# Fitting a nanobody to a DUF2196 protein from Blautia

How does a binder cover a surface where oily and polar groups lie side by side? This site on a DUF2196 domain-containing protein from Blautia has strands bearing leucine, alanine, tyrosine and lysine next to loops rich in asparagine and glutamate. Burying nonpolar groups is generally favorable, but polar groups stripped of water need new partners.

Target sequence: MQNYQIRKKIHPKQSVAVLLKEDYENGNLTYGIVDEILTKTETHYRGIKVKIKPENETEEEKEIRKENPDYRLVGRVKAILPKQKVK

Starting nanobody: EVQLVESGGGVVQPGRSLRLSCAASGFFDEASILHWVRQAPGKGLEWIGNILYFGVTSYNPSLKSLVTISRDDSTNTLYLQMNSLRAEDTAIYYCARRLILSPDRPPFNYESWGKGTLVTVSS

Here is the predicted structure of the unmutated complex.
Amino acid sequence: MQNYQIRKKIHPKQSVAVLLKEDYENGNLTYGIVDEILTKTETHYRGIKVKIKPENETEEEKEIRKENPDYRLVGRVKAILPKQKVK
Amino acid sequence: EVQLVESGGGVVQPGRSLRLSCAASGFFDEASILHWVRQAPGKGLEWIGNILYFGVTSYNPSLKSLVTISRDDSTNTLYLQMNSLRAEDTAIYYCARRLILSPDRPPFNYESWGKGTLVTVSS
Repeated sequence: MQNYQIRKKIHPKQSVAVLLKEDYENGNLTYGIVDEILTKTETHYRGIKVKIKPENETEEEKEIRKENPDYRLVGRVKAILPKQKVK
Repeated sequence: EVQLVESGGGVVQPGRSLRLSCAASGFFDEASILHWVRQAPGKGLEWIGNILYFGVTSYNPSLKSLVTISRDDSTNTLYLQMNSLRAEDTAIYYCARRLILSPDRPPFNYESWGKGTLVTVSS
């Protein structure tokens, strides 16, 4: 079982790539920082569900966040990103 | 600069299997996501699946039982295995590269595309 499927491996402020529900048929991933872990079980085969603050936001998302700083996206983790901006 | 070249296309009979290759040149790292996408004649693009640097794969739910994506790091080659081919699988098949940190992520907006390889499934 991969780390992104295990709740205990996911932590707030961690850099992650998530799959949003609207992207199941196109495979786009969204990069962001974990804000809240939503999956209550120890594991989930599709990945742990989280709220994120996106960091590679579209121009539209940037405008939404200016008006609503609490704006978050919800998705299933597909990768924990150890080497990007964290280094 | 990353260049992607697909190969392995051709004419195959229904029910057969086919493996496509995508030779990648240039630099790859943890930020790269490699995708397979196809376009049937007269249709829009259809996402098949992807593979992340760590080997994690995801697939279009409608194709999941028919395809497998793998990667050979020693040859920097991406593969698409297709099984039980049908006439509706006739399409141009592309490999593409997406950077995970790129902004502006509408579907199929990838940083690099191959030129495609044609697969025709016919008797």

Every structure and outcome here comes from computation, with no affinity measured. Each step makes one or two swaps in the incumbent, the best design so far. Residues are numbered sequentially along each chain, not by an antibody scheme.

## R105D and P107S

What happens when CDR3 takes R105D and P107S together?

The variant is predicted to bind more weakly. In the start, binder Arg105 forms a salt bridge with target Glu61 and hydrogen bonds with target Asn28 and Thr30, while binder Pro107 rests against target Asn26. The variant cannot be placed reliably. Aspartate may repel Glu61, though either swap could be responsible.

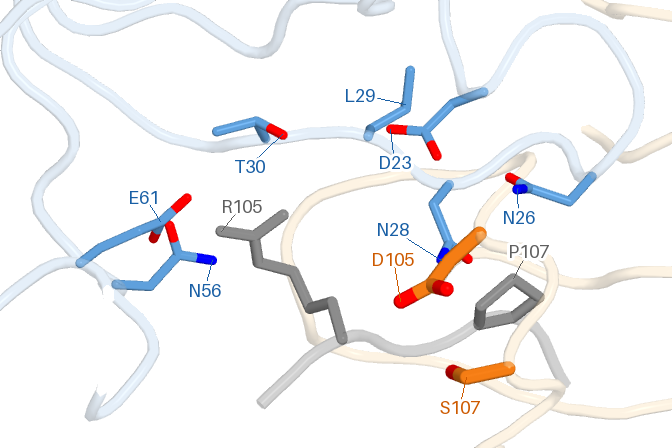
R105D and P107S laid onto the earlier pose, with old side chains gray, new ones orange, and target residues including Asn26, Thr30 and Glu61 blue. These views use one predicted model apiece and draw its polar contacts as dashes; only those that persist from model to model count as bonds in the text.

## R105Q

How does R105Q fare alone?

It is expected to be a weaker binder, and its position on the target is uncertain. Glutamine can make hydrogen bonds but cannot replace the salt bridge to target Glu61, which suggests that arginine's charge or reach matters.

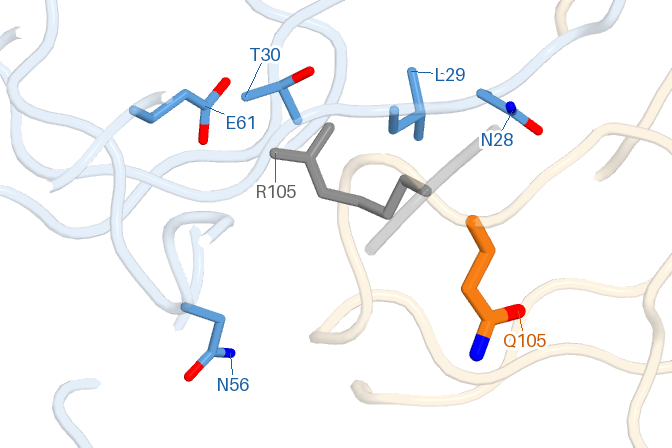
R105Q near target Asn28, Thr30 and Glu61.

## H35S

What does H35S do in CDR1?

The nanobody is predicted to bind more weakly. Binder His35 only grazes target Gly27, and the serine variant yields no dependable complex, so the contacts do not explain the loss.

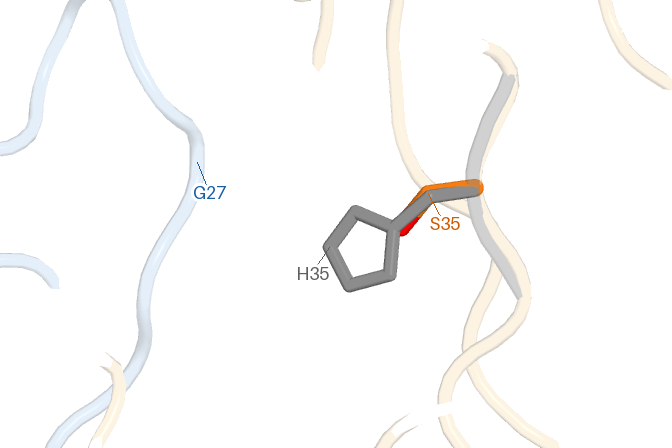
H35S laid onto the earlier pose, beside target Gly27.

## I100F and S102T

What follows from I100F with S102T in CDR3?

A weaker binder is expected. Binder Ile100 nestles against target Ala17 and Leu81, while binder Ser102 brushes target Asn56. The new contacts cannot be assigned with confidence. A phenyl ring may fit poorly where isoleucine sits, but the swaps are not separated.

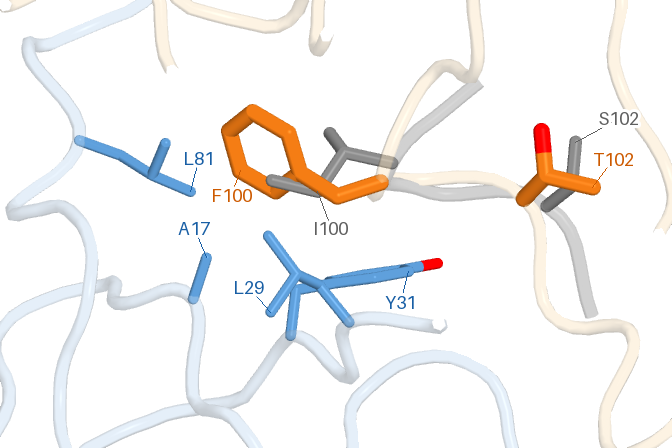
I100F and S102T, with target Ala17, Leu29, Tyr31 and Leu81.

## P107G

How does CDR3 respond to P107G?

This variant is predicted to bind more weakly. Binder Pro107 lies against target Asn26, whereas the glycine version has no clear placement. Removing the ring probably costs both contact surface and loop stiffness.

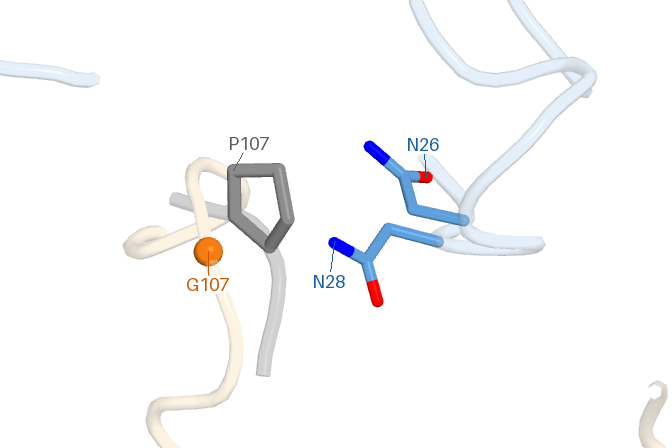
P107G beside target Asn26 and Asn28.

## A31F

What comes of A31F in CDR1?

The design is predicted to bind far more tightly and becomes the incumbent. Binder Ala31 has no steady contact, but Phe31 reaches target Leu81 and Pro82, plausibly burying a nonpolar patch that a methyl group cannot cover. Elsewhere, binder Leu52 gains contact with target Lys78, and binder Ile100 with target Tyr31.

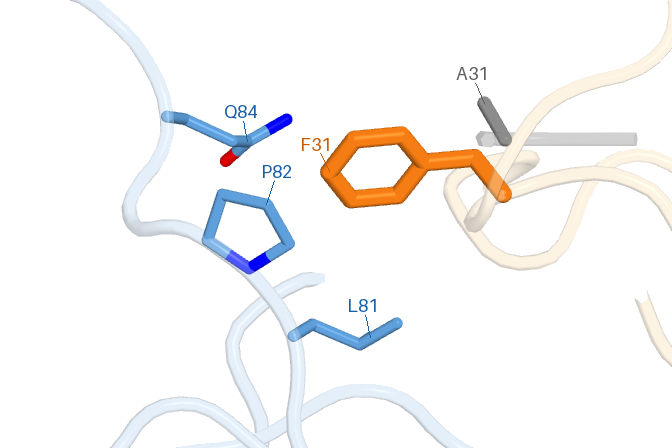
A31F near target Leu81, Pro82 and Gln84.

## I100R

With Phe31 carried forward, what does I100R do?

It is expected to make a far weaker binder. In CDR3, Ile100 sits among target Ala17, Tyr31 and Leu81, and no trustworthy arrangement emerges with arginine. This largely nonpolar patch seems ill suited to a long, charged side chain.

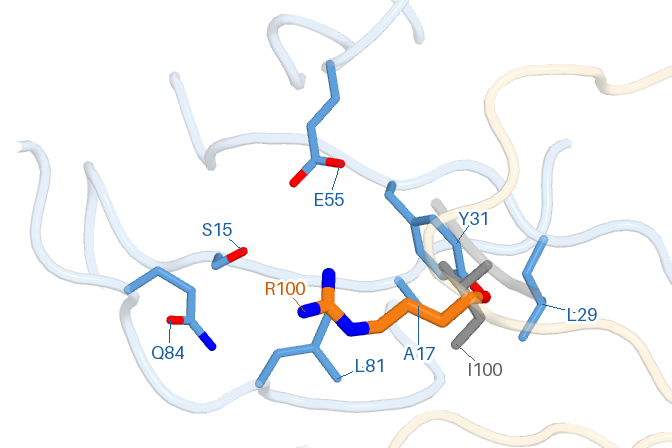
I100R with target Ala17, Tyr31, Glu55 and Leu81.

## L52D and V56D

What if CDR2 receives L52D and V56D?

The variant is predicted to bind far more weakly, with its docking unresolved. Binder Leu52 had touched target Leu29 and Lys78, and binder Val56 target Tyr4. Burying two carboxylates there is probably costly even near a lysine, although each swap's share is unknown.

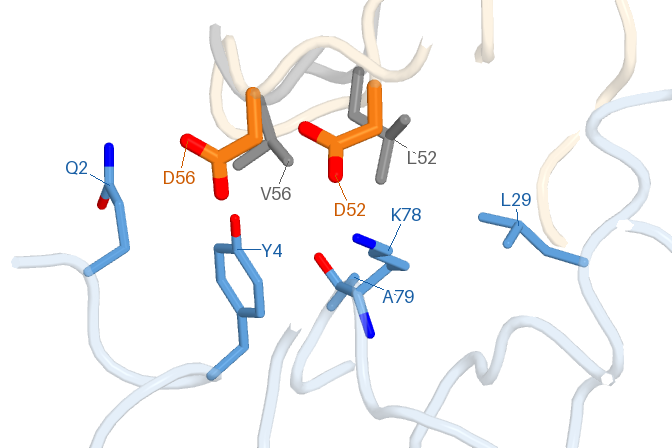
L52D and V56D laid onto the earlier pose, near target Tyr4, Leu29 and Lys78.

## L52F and V56N

How do the same positions take L52F and V56N?

A much weaker binder is expected. The modelled complex is too uncertain to show what replaces the contacts with target Leu29, Lys78 and Tyr4. Phenylalanine might crowd the space that leucine fills, but this step alone cannot distinguish that from an effect of asparagine.

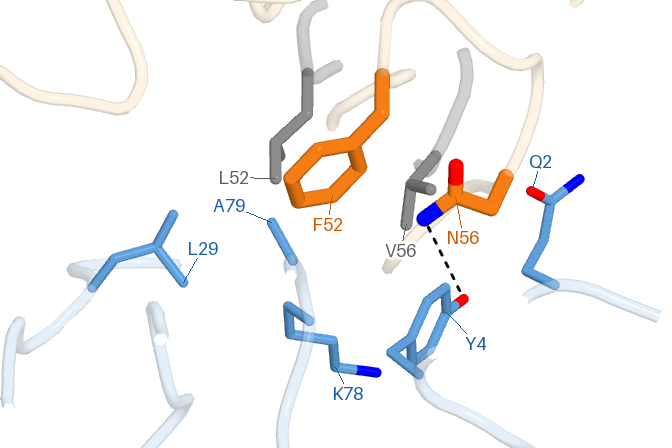
L52F and V56N near target Tyr4, Leu29 and Lys78.

## I33T and V56N

What happens when V56N is paired with I33T in CDR1?

Predicted binding is about the same, so the incumbent stays. Binder Thr33 keeps only a trace of isoleucine's contact with target Leu29. Binder Asn56 still meets target Tyr4 and adds a hydrogen bond to the backbone of target Lys78, while binder Phe54 reaches target Ala79. Gains and losses may cancel. The tolerance of asparagine here points toward L52F as the previous step's likelier problem.

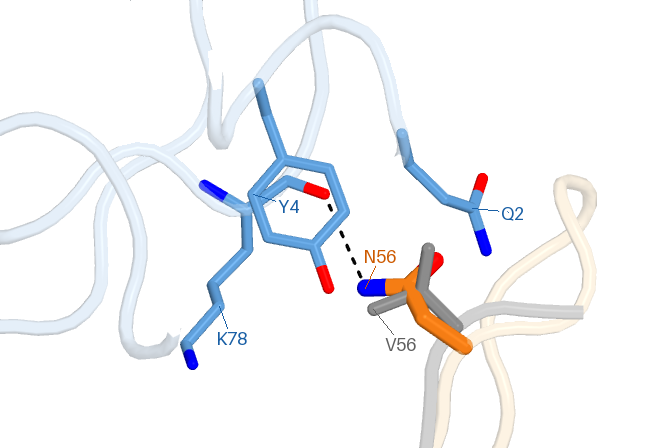
V56N with target Gln2, Tyr4 and Lys78.

## F28L and P106L

What do F28L in CDR1 and P106L in CDR3 do together?

The result is expected to be a stronger binder, and both swaps join the incumbent. Neither residue at binder position 28 steadily touches the target. The backbone of binder Pro106 hydrogen bonds to target Asn28, which Leu106 only skims in this model. These contacts leave the improvement unexplained.

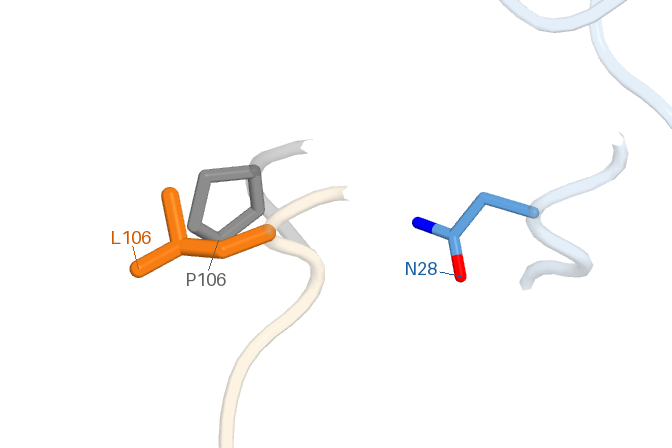
P106L beside target Asn28.

## V56I and I100K

How does V56I in CDR2 fare alongside I100K in CDR3?

The nanobody is predicted to bind far more weakly and has no reliable placement. The first swap adds just one carbon beside target Tyr4, while the second puts a charge where isoleucine met target Ala17, Tyr31 and Leu81. The resemblance to I100R makes lysine the main suspect, without clearing V56I.

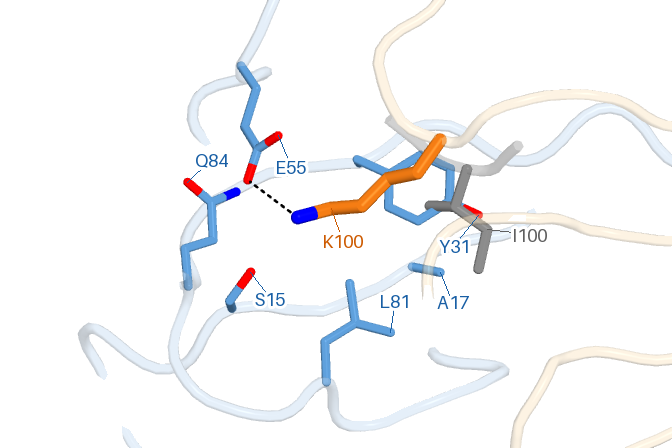
I100K with target Ala17, Tyr31, Glu55 and Leu81.

## S58R and P103A

What is the effect of S58R in CDR2 with P103A in CDR3?

A far weaker binder is expected, despite added contacts. Binder Ser58 hardly reaches target Lys78, whereas Arg58 presses against target Leu19 and Lys78 and hydrogen bonds to the backbone of target Tyr24. Binder Ala103 also meets target Asn56 more fully than proline did. However, arginine brings its positive charge close to that of Lys78, and repulsion may outweigh the gains. A cost from losing the proline remains possible.

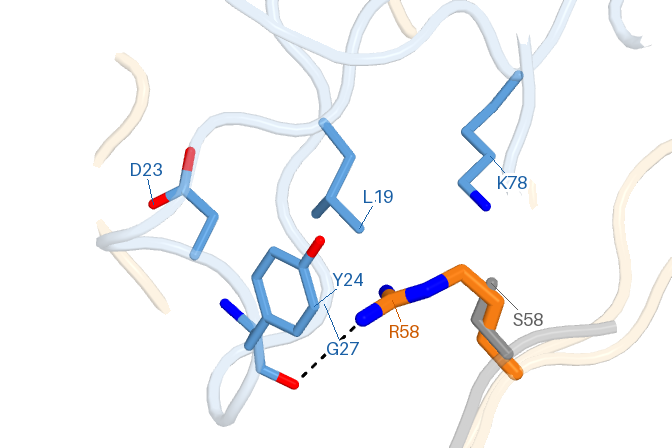
S58R near target Leu19, Tyr24 and Lys78.

## I33L and S102G

Where do I33L in CDR1 and S102G in CDR3 lead?

The variant is predicted to bind much more weakly. Binder Leu33 preserves the contact with target Leu29. Binder Gly102 loses serine's backbone hydrogen bond to target Asn56 and merely grazes target Thr30 and Tyr31. Binder Ile100 also parts from target Ala17, and framework Pro61 from target Glu25. A looser CDR3 or altered packing around Leu33 could be shifting the interface.

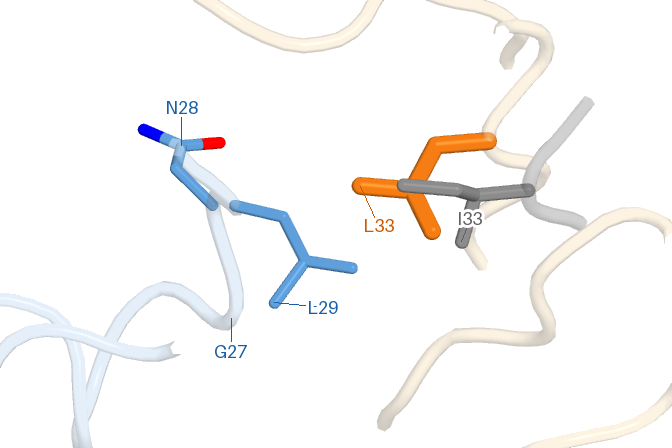
I33L beside target Gly27, Asn28 and Leu29.

## S58I and L101V

What about S58I in CDR2 with L101V in CDR3?

This design is predicted to bind more tightly and takes over as incumbent. Binder Ile58 lies against target Lys78, plausibly using the lysine's hydrocarbon stem without adding charge. Binder Val101 keeps leucine's contact with target Tyr31, adds target Gln84, and hydrogen bonds through its backbone to target Asn56. Binder Phe31 and Pro103 gain contacts with target Tyr31 and Asn56 respectively, although binder Arg105 loses hydrogen bonds to target Asn28 and Asn56. The credit belongs to the pair.

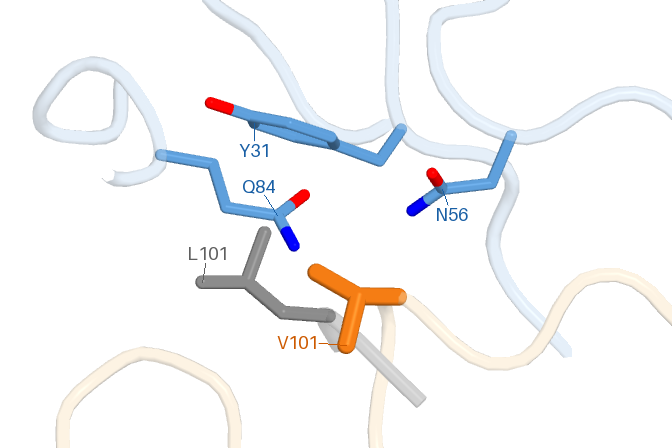
L101V with target Tyr31, Asn56 and Gln84.

## V56Y

How does this incumbent respond to V56Y in CDR2?

It is expected to become a weaker binder. Binder Tyr56 retains valine's contact with target Tyr4 and adds target Lys78, so the contacts offer no clear cause. The ring may be awkwardly large here.

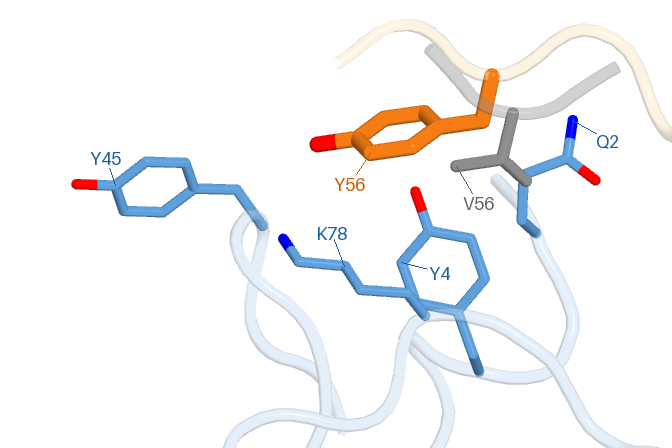
V56Y near target Tyr4, Tyr45 and Lys78.

## V56N and I58L

What if CDR2 takes V56N and I58L?

The variant is predicted to bind about as tightly, and neither swap is kept. Binder Asn56 again touches target Tyr4 and hydrogen bonds to the backbone of target Lys78. Binder Leu58 reaches target Leu19 as well as Lys78. Binder Phe54 gains target Ala79, while binder Pro103 loses target Asn56. This looks like a comparable way to cover the same surface.

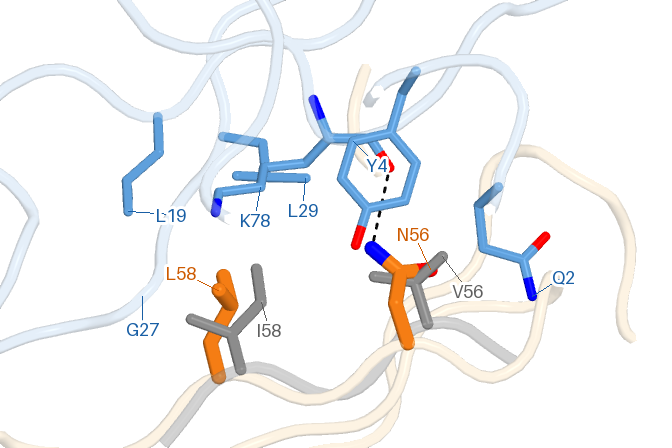
I58L and V56N with target Tyr4, Leu19 and Lys78.

## V101G and P103Y

What results from V101G and P103Y in CDR3?

Expected binding is essentially unchanged, and the incumbent remains. Binder Gly101 gives up valine's contacts with target Tyr31 and Gln84 but keeps the backbone hydrogen bond to target Asn56, a residue that binder Tyr103 touches as proline did. Binder Phe31 now reaches target Gln84, perhaps compensating.

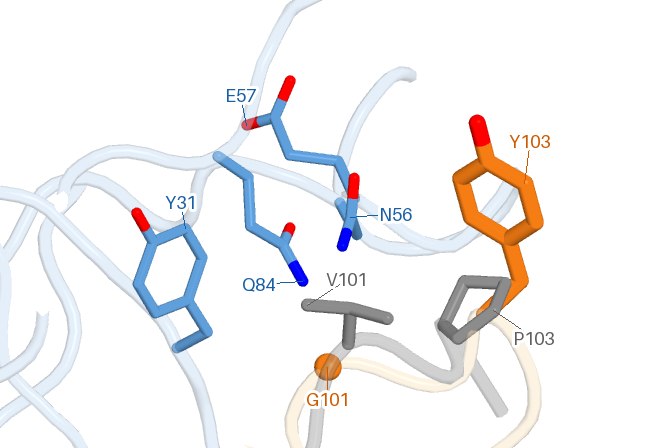
V101G and P103Y near target Tyr31, Asn56 and Gln84.

## V56F

What does V56F do in CDR2?

The nanobody is predicted to bind far more weakly. Binder Phe56 still meets target Tyr4, and binder Glu30 gains target Leu81, but binder Ile100 loses target Tyr31. Together with V56Y, this suggests that an aromatic ring here disturbs the wider fit.

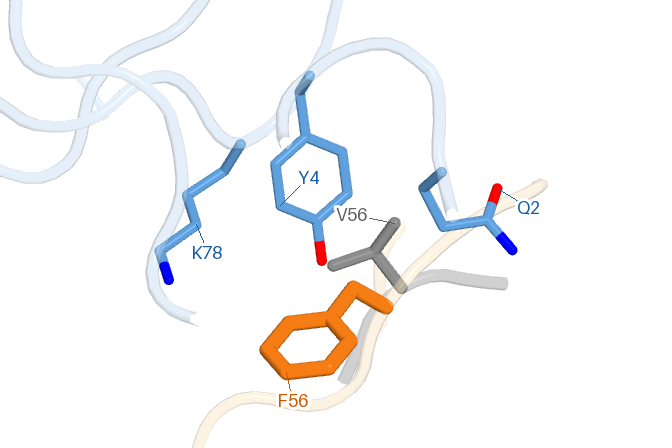
V56F with target Gln2, Tyr4 and Lys78.

## What does this target want from a binder?

The best design of the series carries F28L, A31F, S58I, L101V and P106L. It is predicted to bind far more tightly than the start, with a confidently modelled interface.

Final sequence: EVQLVESGGGVVQPGRSLRLSCAASGFLDEFSILHWVRQAPGKGLEWIGNILYFGVTIYNPSLKSLVTISRDDSTNTLYLQMNSLRAEDTAIYYCARRLIVSPDRLPFNYESWGKGTLVTVSS

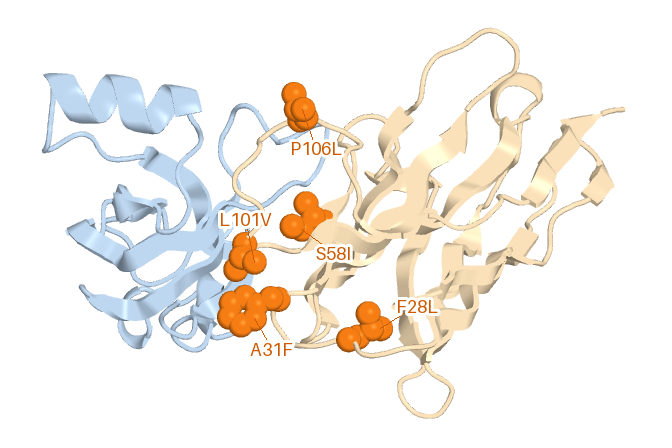
The whole final complex, with the target pale blue, the binder pale orange, and side chains that differ from the start as orange spheres.

The predictions favor nonpolar cover over the target's strands. Binder Phe31, the one swap with a large benefit shown in isolation, spans target Tyr31, Leu81 and Pro82. Binder Ile100 fits against target Ala17, Leu29, Tyr31 and Leu81, while aliphatic side chains at binder positions 33, 52 and 58 cover target Leu29 and Lys78.

Along the target's loops, they favor binder Arg105 opposite target Glu61, binder Pro107 against target Asn26, and keeping binder His35. The CDR3 backbone supplies hydrogen bonds to target Asn28 and Asn56. Binder Trp47 and Asn50 also meet the loop around target Gly27, though neither is varied. Binder positions 101 and 103 show some latitude, and position 56 accepts valine or, in some pairings, asparagine.

The predictions disfavor a charge at binder position 100, aromatic rings at 56, and losing the arginine at 105. Paired swaps also cast doubt on aspartate at 52 or 56, phenylalanine at 52 or 100, arginine at 58, and I33L combined with S102G. Throughout, suitable size and charge appear to matter more to predicted binding than simply touching more of the target.